# Nanobody substitutions against a DUF5395 family protein

The target is a DUF5395 family protein from Rhodospirillales.

Target sequence: MKSDIDMIISHDGEKWIARNDSIAVEGRSFPELDANLVESLRESGRYDGSRLTVFMGFDITTIPSWIHQYAPHYFNRYVHVDV

Starting nanobody, numbered sequentially along the chain: QVQLVESGGGLVQPGGSLRLSCAASGSSSGVIERGWYRQAPGKQRELVAHIFSNGGTRYADSVKGRFTISRDNAKNTVYLQMNSLKPEDTAVYYCNELRIDEEDPNGVYVRLKTSWGQGTQVTVSS

Computed backbone of the complex, before any changes:
């Protein structure tokens, strides 16, 4: 599956953070994170009217090693948005 | 399918007030937020205010203290109370709704969808 925008997602113990060189957004839940992503894309003015696929690749270095055995293949996400 | 219908726009003098309404028909599930954007001629569309499903609100800096977003869940309606209006507030105001349209049952994929109203003109002029 191809993506238009690639980001790294992590969790700091209180909230999710998705970022790349251009965009940084946060949310205490995935719905909140995703809403903030949509707003950030709209504010940029570069994507008006676009349908985009955003890939959020999970940063494995933020997961304690004891949980890796039970993690469901990390929390990589594809988010399809209407800007 | 959800339809959003705005009302309450019009012509008002500077310093005046207007109240916009956005009624939703055909309730949808997975609603994340409803809110208002505006667009003046020759300008980029901009956020005015959002209300999240949990009741939290967010405002553009340019309207904080003057505009208030609220909702009436029994009527499926979101309101924007606009006070101390300025000529710079002149724009077409659009309401919207962001929702989760589809999630992969075993997956890593989510589809978000935005529904938009038709827009209502607000003009602030002497």
């Amino acid at each position: 599956m191809k993506s238009d925008i690639d980001m790294i997602i992590s969790h700091d113990g209180e909230k999710w953070i998705a970022r790349n060189d251009s965009i940084a957004v946060e949310g205490r839940s995935f719905p909140e994170l995703d809403a903030n992503l949509v707003e950030s894309l709209r504010e940029s003015g570069r994507y008006d009217g676009s349908r985009l696929t955003v890939f959020m690749g999970f940063d494995i270095t933020t997961i304690p090693s004891w949980i890796h055995q039970y993690a469901p293949h990390y929390f990589n996400r594809y988010v399809h948005v209407d800007v | 399918q959800v339809q959003l219908v705005e009302s309450g726009g019009g012509l008002v003098q500077p310093g005046g007030s207007l109240r916009l309404s956005c009624a939703a028909s055909g309730s949808s599930s997975g609603v994340i937020e409803r809110g208002w954007y505006r667009q003046a001629p020759g300008k980029q569309r901009e956020l005015v205010a959002h209300i999240f499903s949990n009741g939290g609100t967010r405002y553009a800096d340019s309207v904080k203290g003057r505009f208030t977003i609220s909702r009436d869940n029994a009527k499926n309606t979101v309101y924007l109370q606009m006070n101390s209006l300025k000529p710079e507030d002149t724009a077409v105001y659009y309401c919207n709704e962001l929702r989760i349209d589809e999630e992969d049952p075993n997956g890593v994929y989510v589809r978000l969808k935005t529904s938009w109203g038709q827009g209502t003109q607000v003009t602030v002029s002497s």

Every structure here is computed, and the effect of each change is inferred from the predicted complex, not measured.

## CDR3 beside the target's H80

The first variant changes R to T at position 111, in the nanobody's CDR3, and the modelled interaction gets stronger. The arginine both hydrogen-bonds to and packs against the target's H80, whereas threonine keeps only the packing. The contacts alone don't explain the gain, though a short, β-branched residue may suit this stretch, which pairs with a target strand. This variant becomes the current lead.

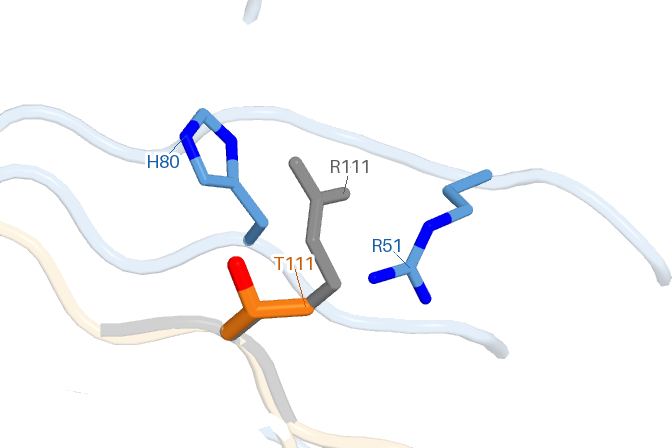
R to T at position 111 near the target's R51 and H80, with the old side chain gray, the new one orange and target residues blue. Throughout, dashed lines are the polar contacts of just the one model drawn; some don't hold up in repeat predictions, and the text doesn't count them.

## CDR1, CDR2 and the target helix

R to G at position 58, in CDR2, is expected to hurt badly. The arginine hydrogen-bonds to N36 on the target's helix, and with glycine the nanobody has no reliable predicted placement. A long polar side chain may be needed to reach this surface.

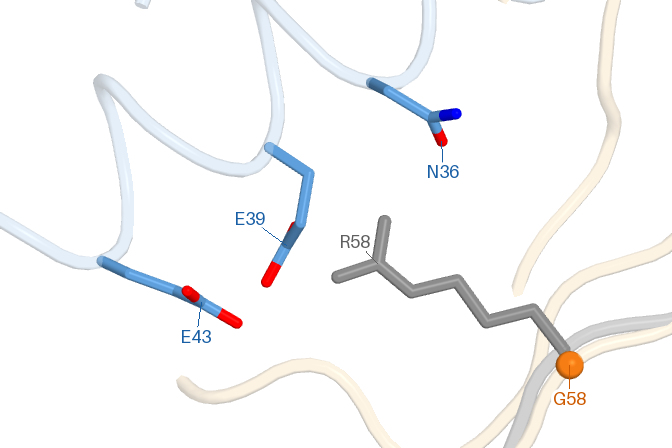
R to G at position 58, overlaid on the earlier pose, with the target's N36, E39 and E43.

Pairing I to T at position 32, in CDR1, with R to L at position 58 makes the modelled interaction much weaker. In the current lead, I32 rests against the target's P31; the variant finds no convincing pose. Threonine offers the proline less hydrophobic surface and leucine cannot hydrogen-bond to N36, so either could be responsible.

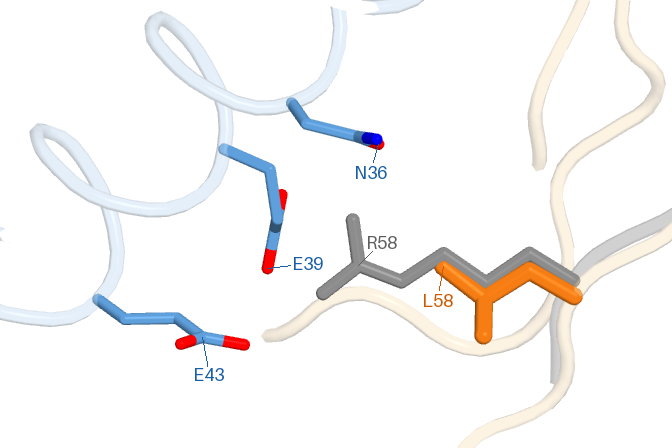
R to L at position 58, superposed on the earlier pose, beside the target's N36, E39 and E43.

Next come two CDR1 substitutions, S to F at position 29 and I to L at position 32, and predicted binding falls sharply. S29 has no consistent target contact to lose, while I32 has its packing on P31. The docking becomes uncertain, and we cannot tell whether the added ring or the altered branching is to blame.

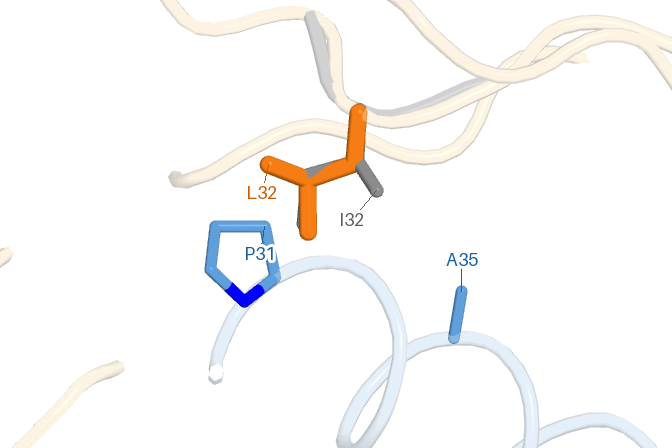
I to L at position 32, with the target's P31 and A35.

## Along the length of CDR3

With K to Y at position 113, the modelled interaction weakens greatly. The lysine only grazes the target's D82, yet the tyrosine variant has no dependable pose. A positive charge near that aspartate may matter more than the light contact suggests.

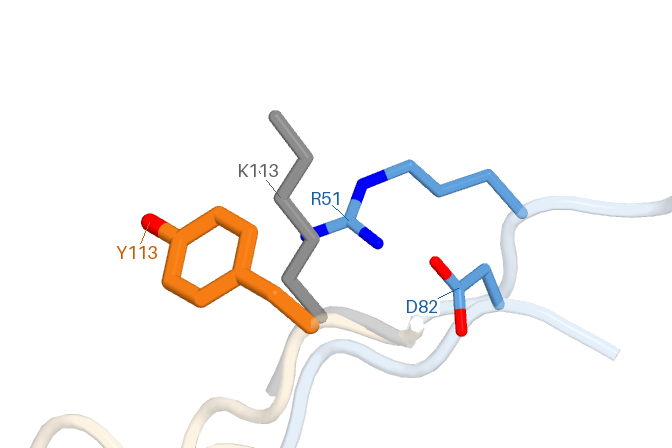
K to Y at position 113, placed on the earlier pose, near the target's R51 and D82.

N to L at position 96, at the base of CDR3, is also expected to hurt a great deal. The asparagine makes only glancing contact with the target's R42, which hardly explains why the prediction no longer settles on a complex. Its polar amide may help support the loop.

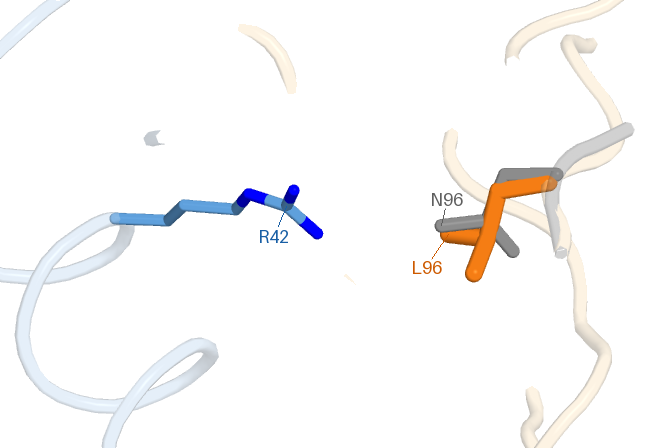
N to L at position 96, overlaid on the earlier pose, with the target's R42.

A variant combining N to F at position 106 with K to F at position 113 has far weaker predicted binding. The original residues just brush the target's Y74 and D82, respectively, and with both phenylalanines no trustworthy pose emerges. The result resembles that for tyrosine at 113, so it says little about position 106.

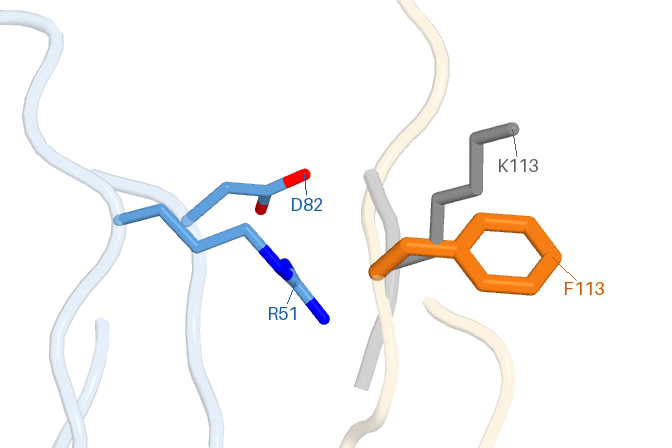
K to F at position 113, set on the earlier pose, beside the target's R51 and D82.

R to K at position 58, together with V to I at position 108, leaves the modelled interaction about the same. Isoleucine preserves valine's main-chain hydrogen bond with the target's Y78. Lysine gives up arginine's bond to N36 but packs against the target's E39 and forms a salt bridge with it. Meanwhile, the nanobody's framework loses two hydrogen bonds, from Y37 to E39 and from Q44 to the backbone of R42. Gains and losses may cancel, and position 58 seems to accept either long, positive side chain. The current lead stays.

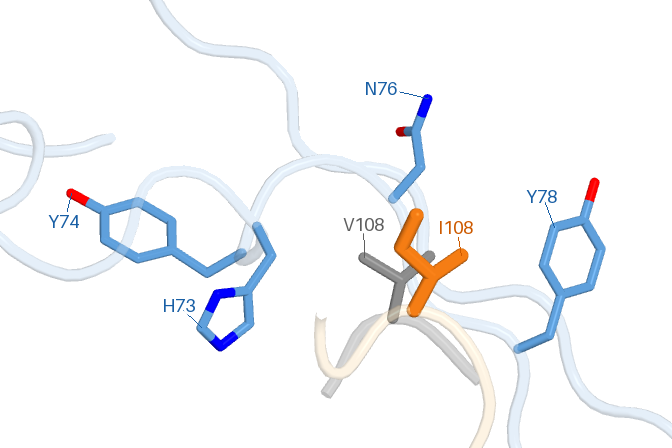
V to I at position 108, with the target's H73, Y74, N76 and Y78.

Shortening two side chains, V to A at position 108 and K to G at position 113, is expected to hurt severely. V108 pairs with the target's Y78 and K113 lies by D82, but the variant cannot be placed with confidence. Both new residues could loosen a strand, and glycine also removes the charge; their effects can't be separated.

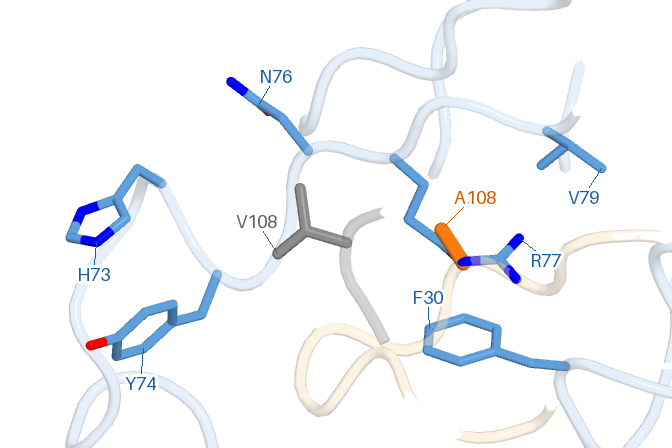
V to A at position 108, superposed on the earlier pose, among the target's F30, H73, Y74, N76, R77 and V79.

The next variant has V to N at position 108 and Y to D at position 109, a combination expected to help. Asparagine keeps the main-chain bond with the target's Y78 and adds packing against F75. Aspartate loses tyrosine's packing on the target's M1 and H80 but still hydrogen-bonds to H80. A carboxylate is a good partner for histidine, and the aromatic ring appears dispensable here. Neither substitution can take the credit alone, and both pass into the current lead.

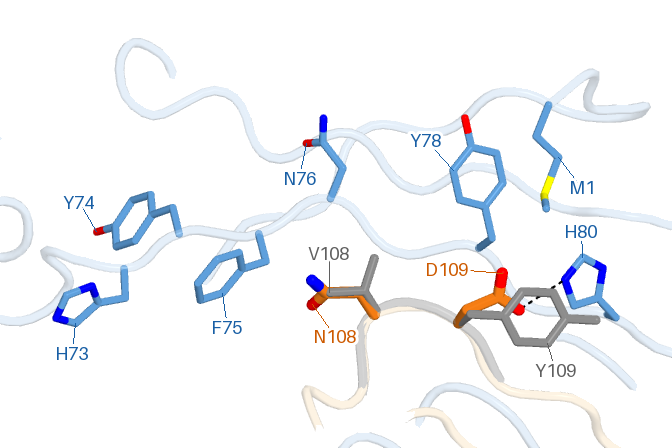
V to N at position 108 and Y to D at position 109, with the target's M1, F75, Y78 and H80 among the residues drawn.

I to E at position 32 plus N to W at position 108 makes the modelled interaction far weaker. The packing on the target's P31 and F75 and the pairing with Y78 give way to an unresolved pose. Glutamate puts a charge against a nonpolar ring, and tryptophan may be too bulky for the space beside the strand.

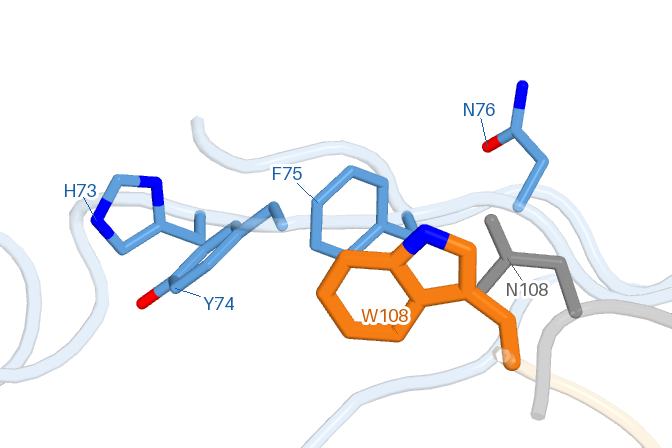
N to W at position 108, overlaid on the earlier pose, near the target's H73, Y74, F75 and N76.

## Where the target's helix meets its sheet

On its own, L to Q at position 112 causes a large drop in predicted binding. This CDR3 leucine packs against D34 on the target's helix and V79 and V81 on its strand, while its main chain pairs with H80. Glutamine is of similar size, yet gives no reliable pose, probably because a polar amide is a poor match for the two valines.

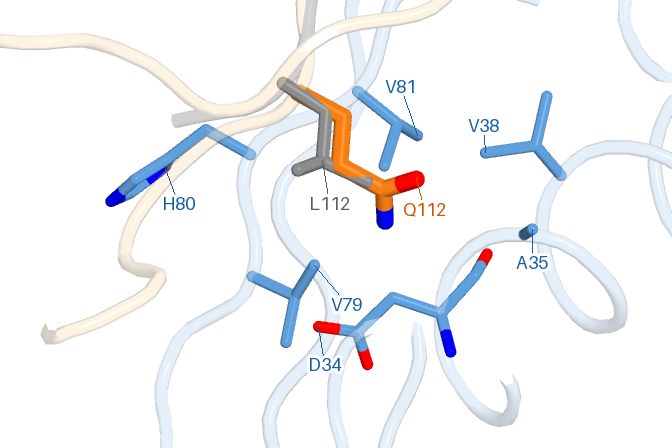
L to Q at position 112, placed on the earlier pose, with the target's D34, A35, V38, V79, H80 and V81.

Combining I to M at position 32 with D to T at position 109 is expected to hurt considerably. Methionine makes no lasting target contact where isoleucine packed on P31. Threonine leans on the target's Y78 instead of hydrogen-bonding to H80. Each site loses its original contact, and either loss could account for the decline.

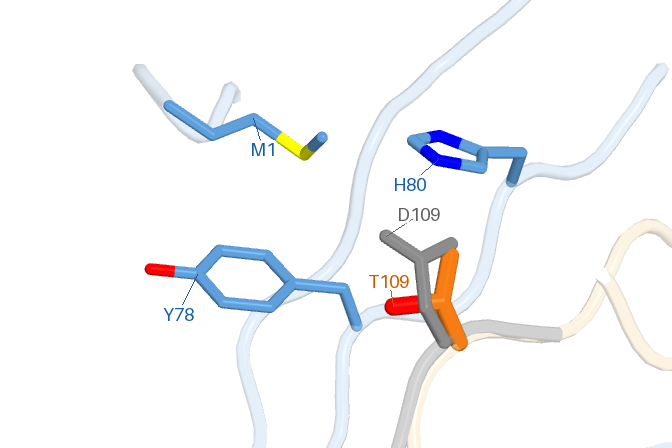
D to T at position 109, with the target's M1, Y78 and H80.

When T to L at position 114 is made near the end of CDR3, the modelled interaction gets much weaker. Threonine's hydrogen bond to the target's R42 disappears, and leucine instead packs on V83 and pairs its backbone with D82. The nanobody's L112 also gains a main-chain bond with D82, and its L98 packs on the target's V38. These additions do not compensate, which suggests that the small hydroxyl-bearing side chain is the better fit beside R42.

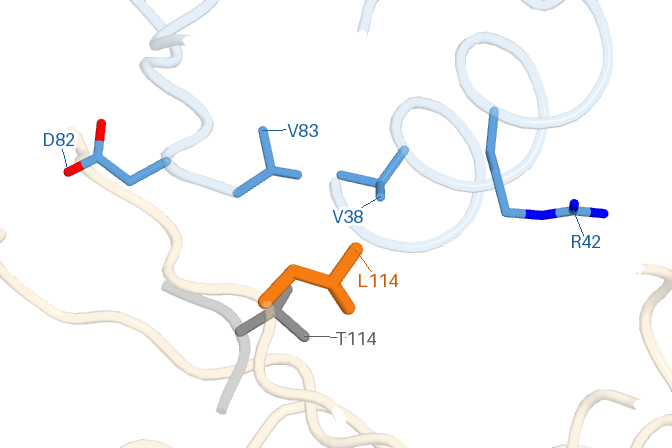
T to L at position 114, with the target's V38, R42, D82 and V83.

## The helix face and the end of CDR3

With E to L at position 33 in CDR1 and F to L at position 52 in CDR2, the modelled interaction gets stronger. E33 only skims the target's A35, and L33 lightly touches A35 and E39. L52 packs against the target's E32, whereas F52 merely grazed A35 and N36. The neighbours rearrange too: the nanobody's H50 now packs on and hydrogen-bonds to E39, R58 forms a salt bridge with it, and Y37 loses its bond to it. Removing a negative charge from beside this acidic helix plausibly helps, although neither substitution is tested alone. Both are carried into the current lead.

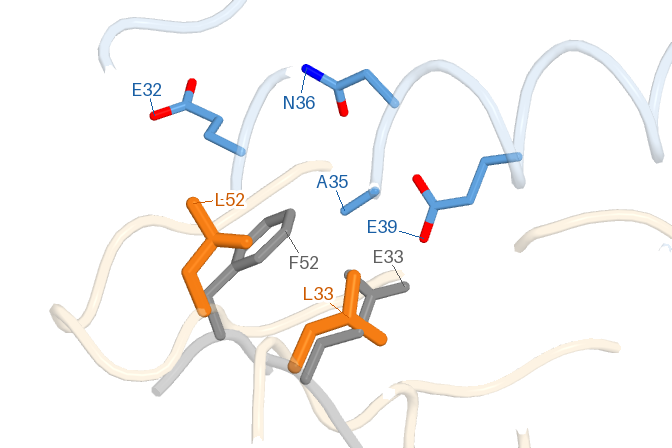
F to L at position 52 and E to L at position 33, facing the target's E32, A35, N36 and E39.

L to E at position 112 is expected to hurt greatly. In the current lead, the leucine still packs on the target's D34, V79 and V81, and makes backbone hydrogen bonds with H80 and R51. With glutamate, the placement is again unreliable. Like glutamine, it brings a polar group to the valines, and its charge probably also repels D34.

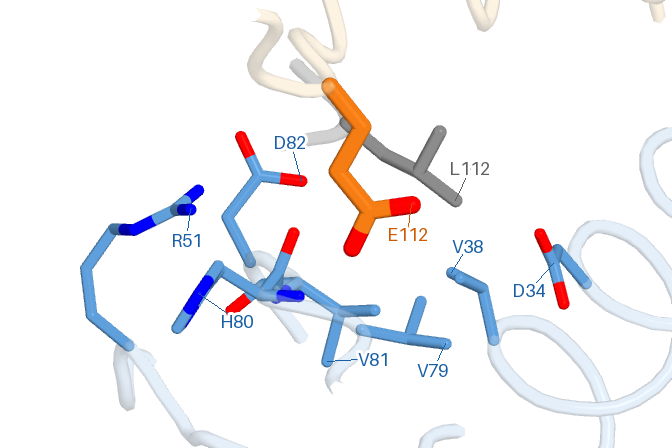
L to E at position 112, superposed on the earlier pose, with target residues including D34, R51, V79, H80 and V81.

I to L at position 32, paired with T to D at position 114, leaves predicted binding far weaker. Leucine still packs on the target's P31. Aspartate forms a salt bridge with R42, but replaces a threonine that by now packs on R42 and hydrogen-bonds to both R42 and D82. The nanobody also loses R58's salt bridge with E39 and L112's backbone bond to R51. Repulsion from D82 may outweigh the new ion pair, though a contribution from position 32 can't be excluded.

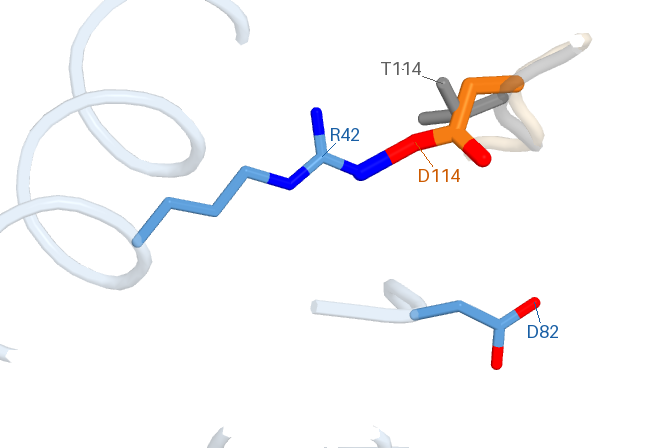
T to D at position 114, with the target's R42 and D82.

## What this target wants

The best design carries L33, L52, N108, D109 and T111. Its predicted interface is confident, and its modelled interaction is far stronger than that of the starting nanobody.

Final sequence: QVQLVESGGGLVQPGGSLRLSCAASGSSSGVILRGWYRQAPGKQRELVAHILSNGGTRYADSVKGRFTISRDNAKNTVYLQMNSLKPEDTAVYYCNELRIDEEDPNGNDVTLKTSWGQGTQVTVSS

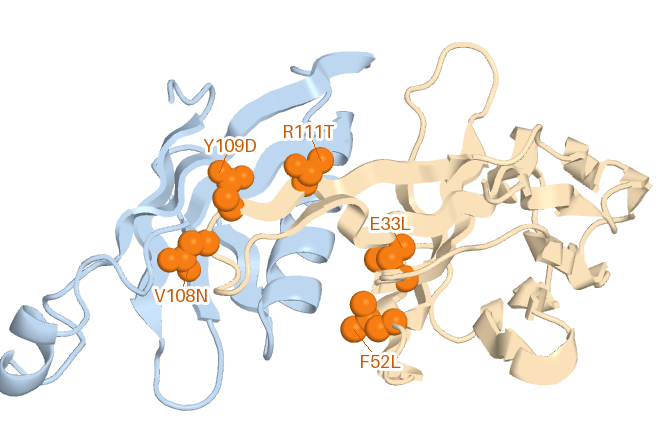
The whole final complex, with the target pale blue, the nanobody pale orange and side chains that differ from the start as orange spheres.

The predictions favor a CDR3 that lies along the target's strand, with the main chain at positions 108, 110 and 112 bonding to Y78 and H80. Position 112 wants a hydrophobic side chain, here leucine, against V79 and V81. Beside H80, the favored design has a hydrogen-bonding aspartate at 109 and a compact threonine at 111. Threonine also suits position 114, where it links the target's R42 and D82.

On the helix, the predictions favor meeting E39 with the nanobody's H50 and a long, positive residue at 58, alongside the pair of leucines at 33 and 52. The nanobody's I32 and L98 cover the target's P31 and A35, while framework residues Y37 and W116 pack on R42 and L47 on E39. Isoleucine is the safest choice at 32, although its replacements are only ever tested with other changes.

The models argue against polar or acidic residues at 112, leucine at 114 and glycine at 58, and probably against aspartate at 114. They also favor keeping K113 and N96, since even a residue with little target contact can be costly to replace.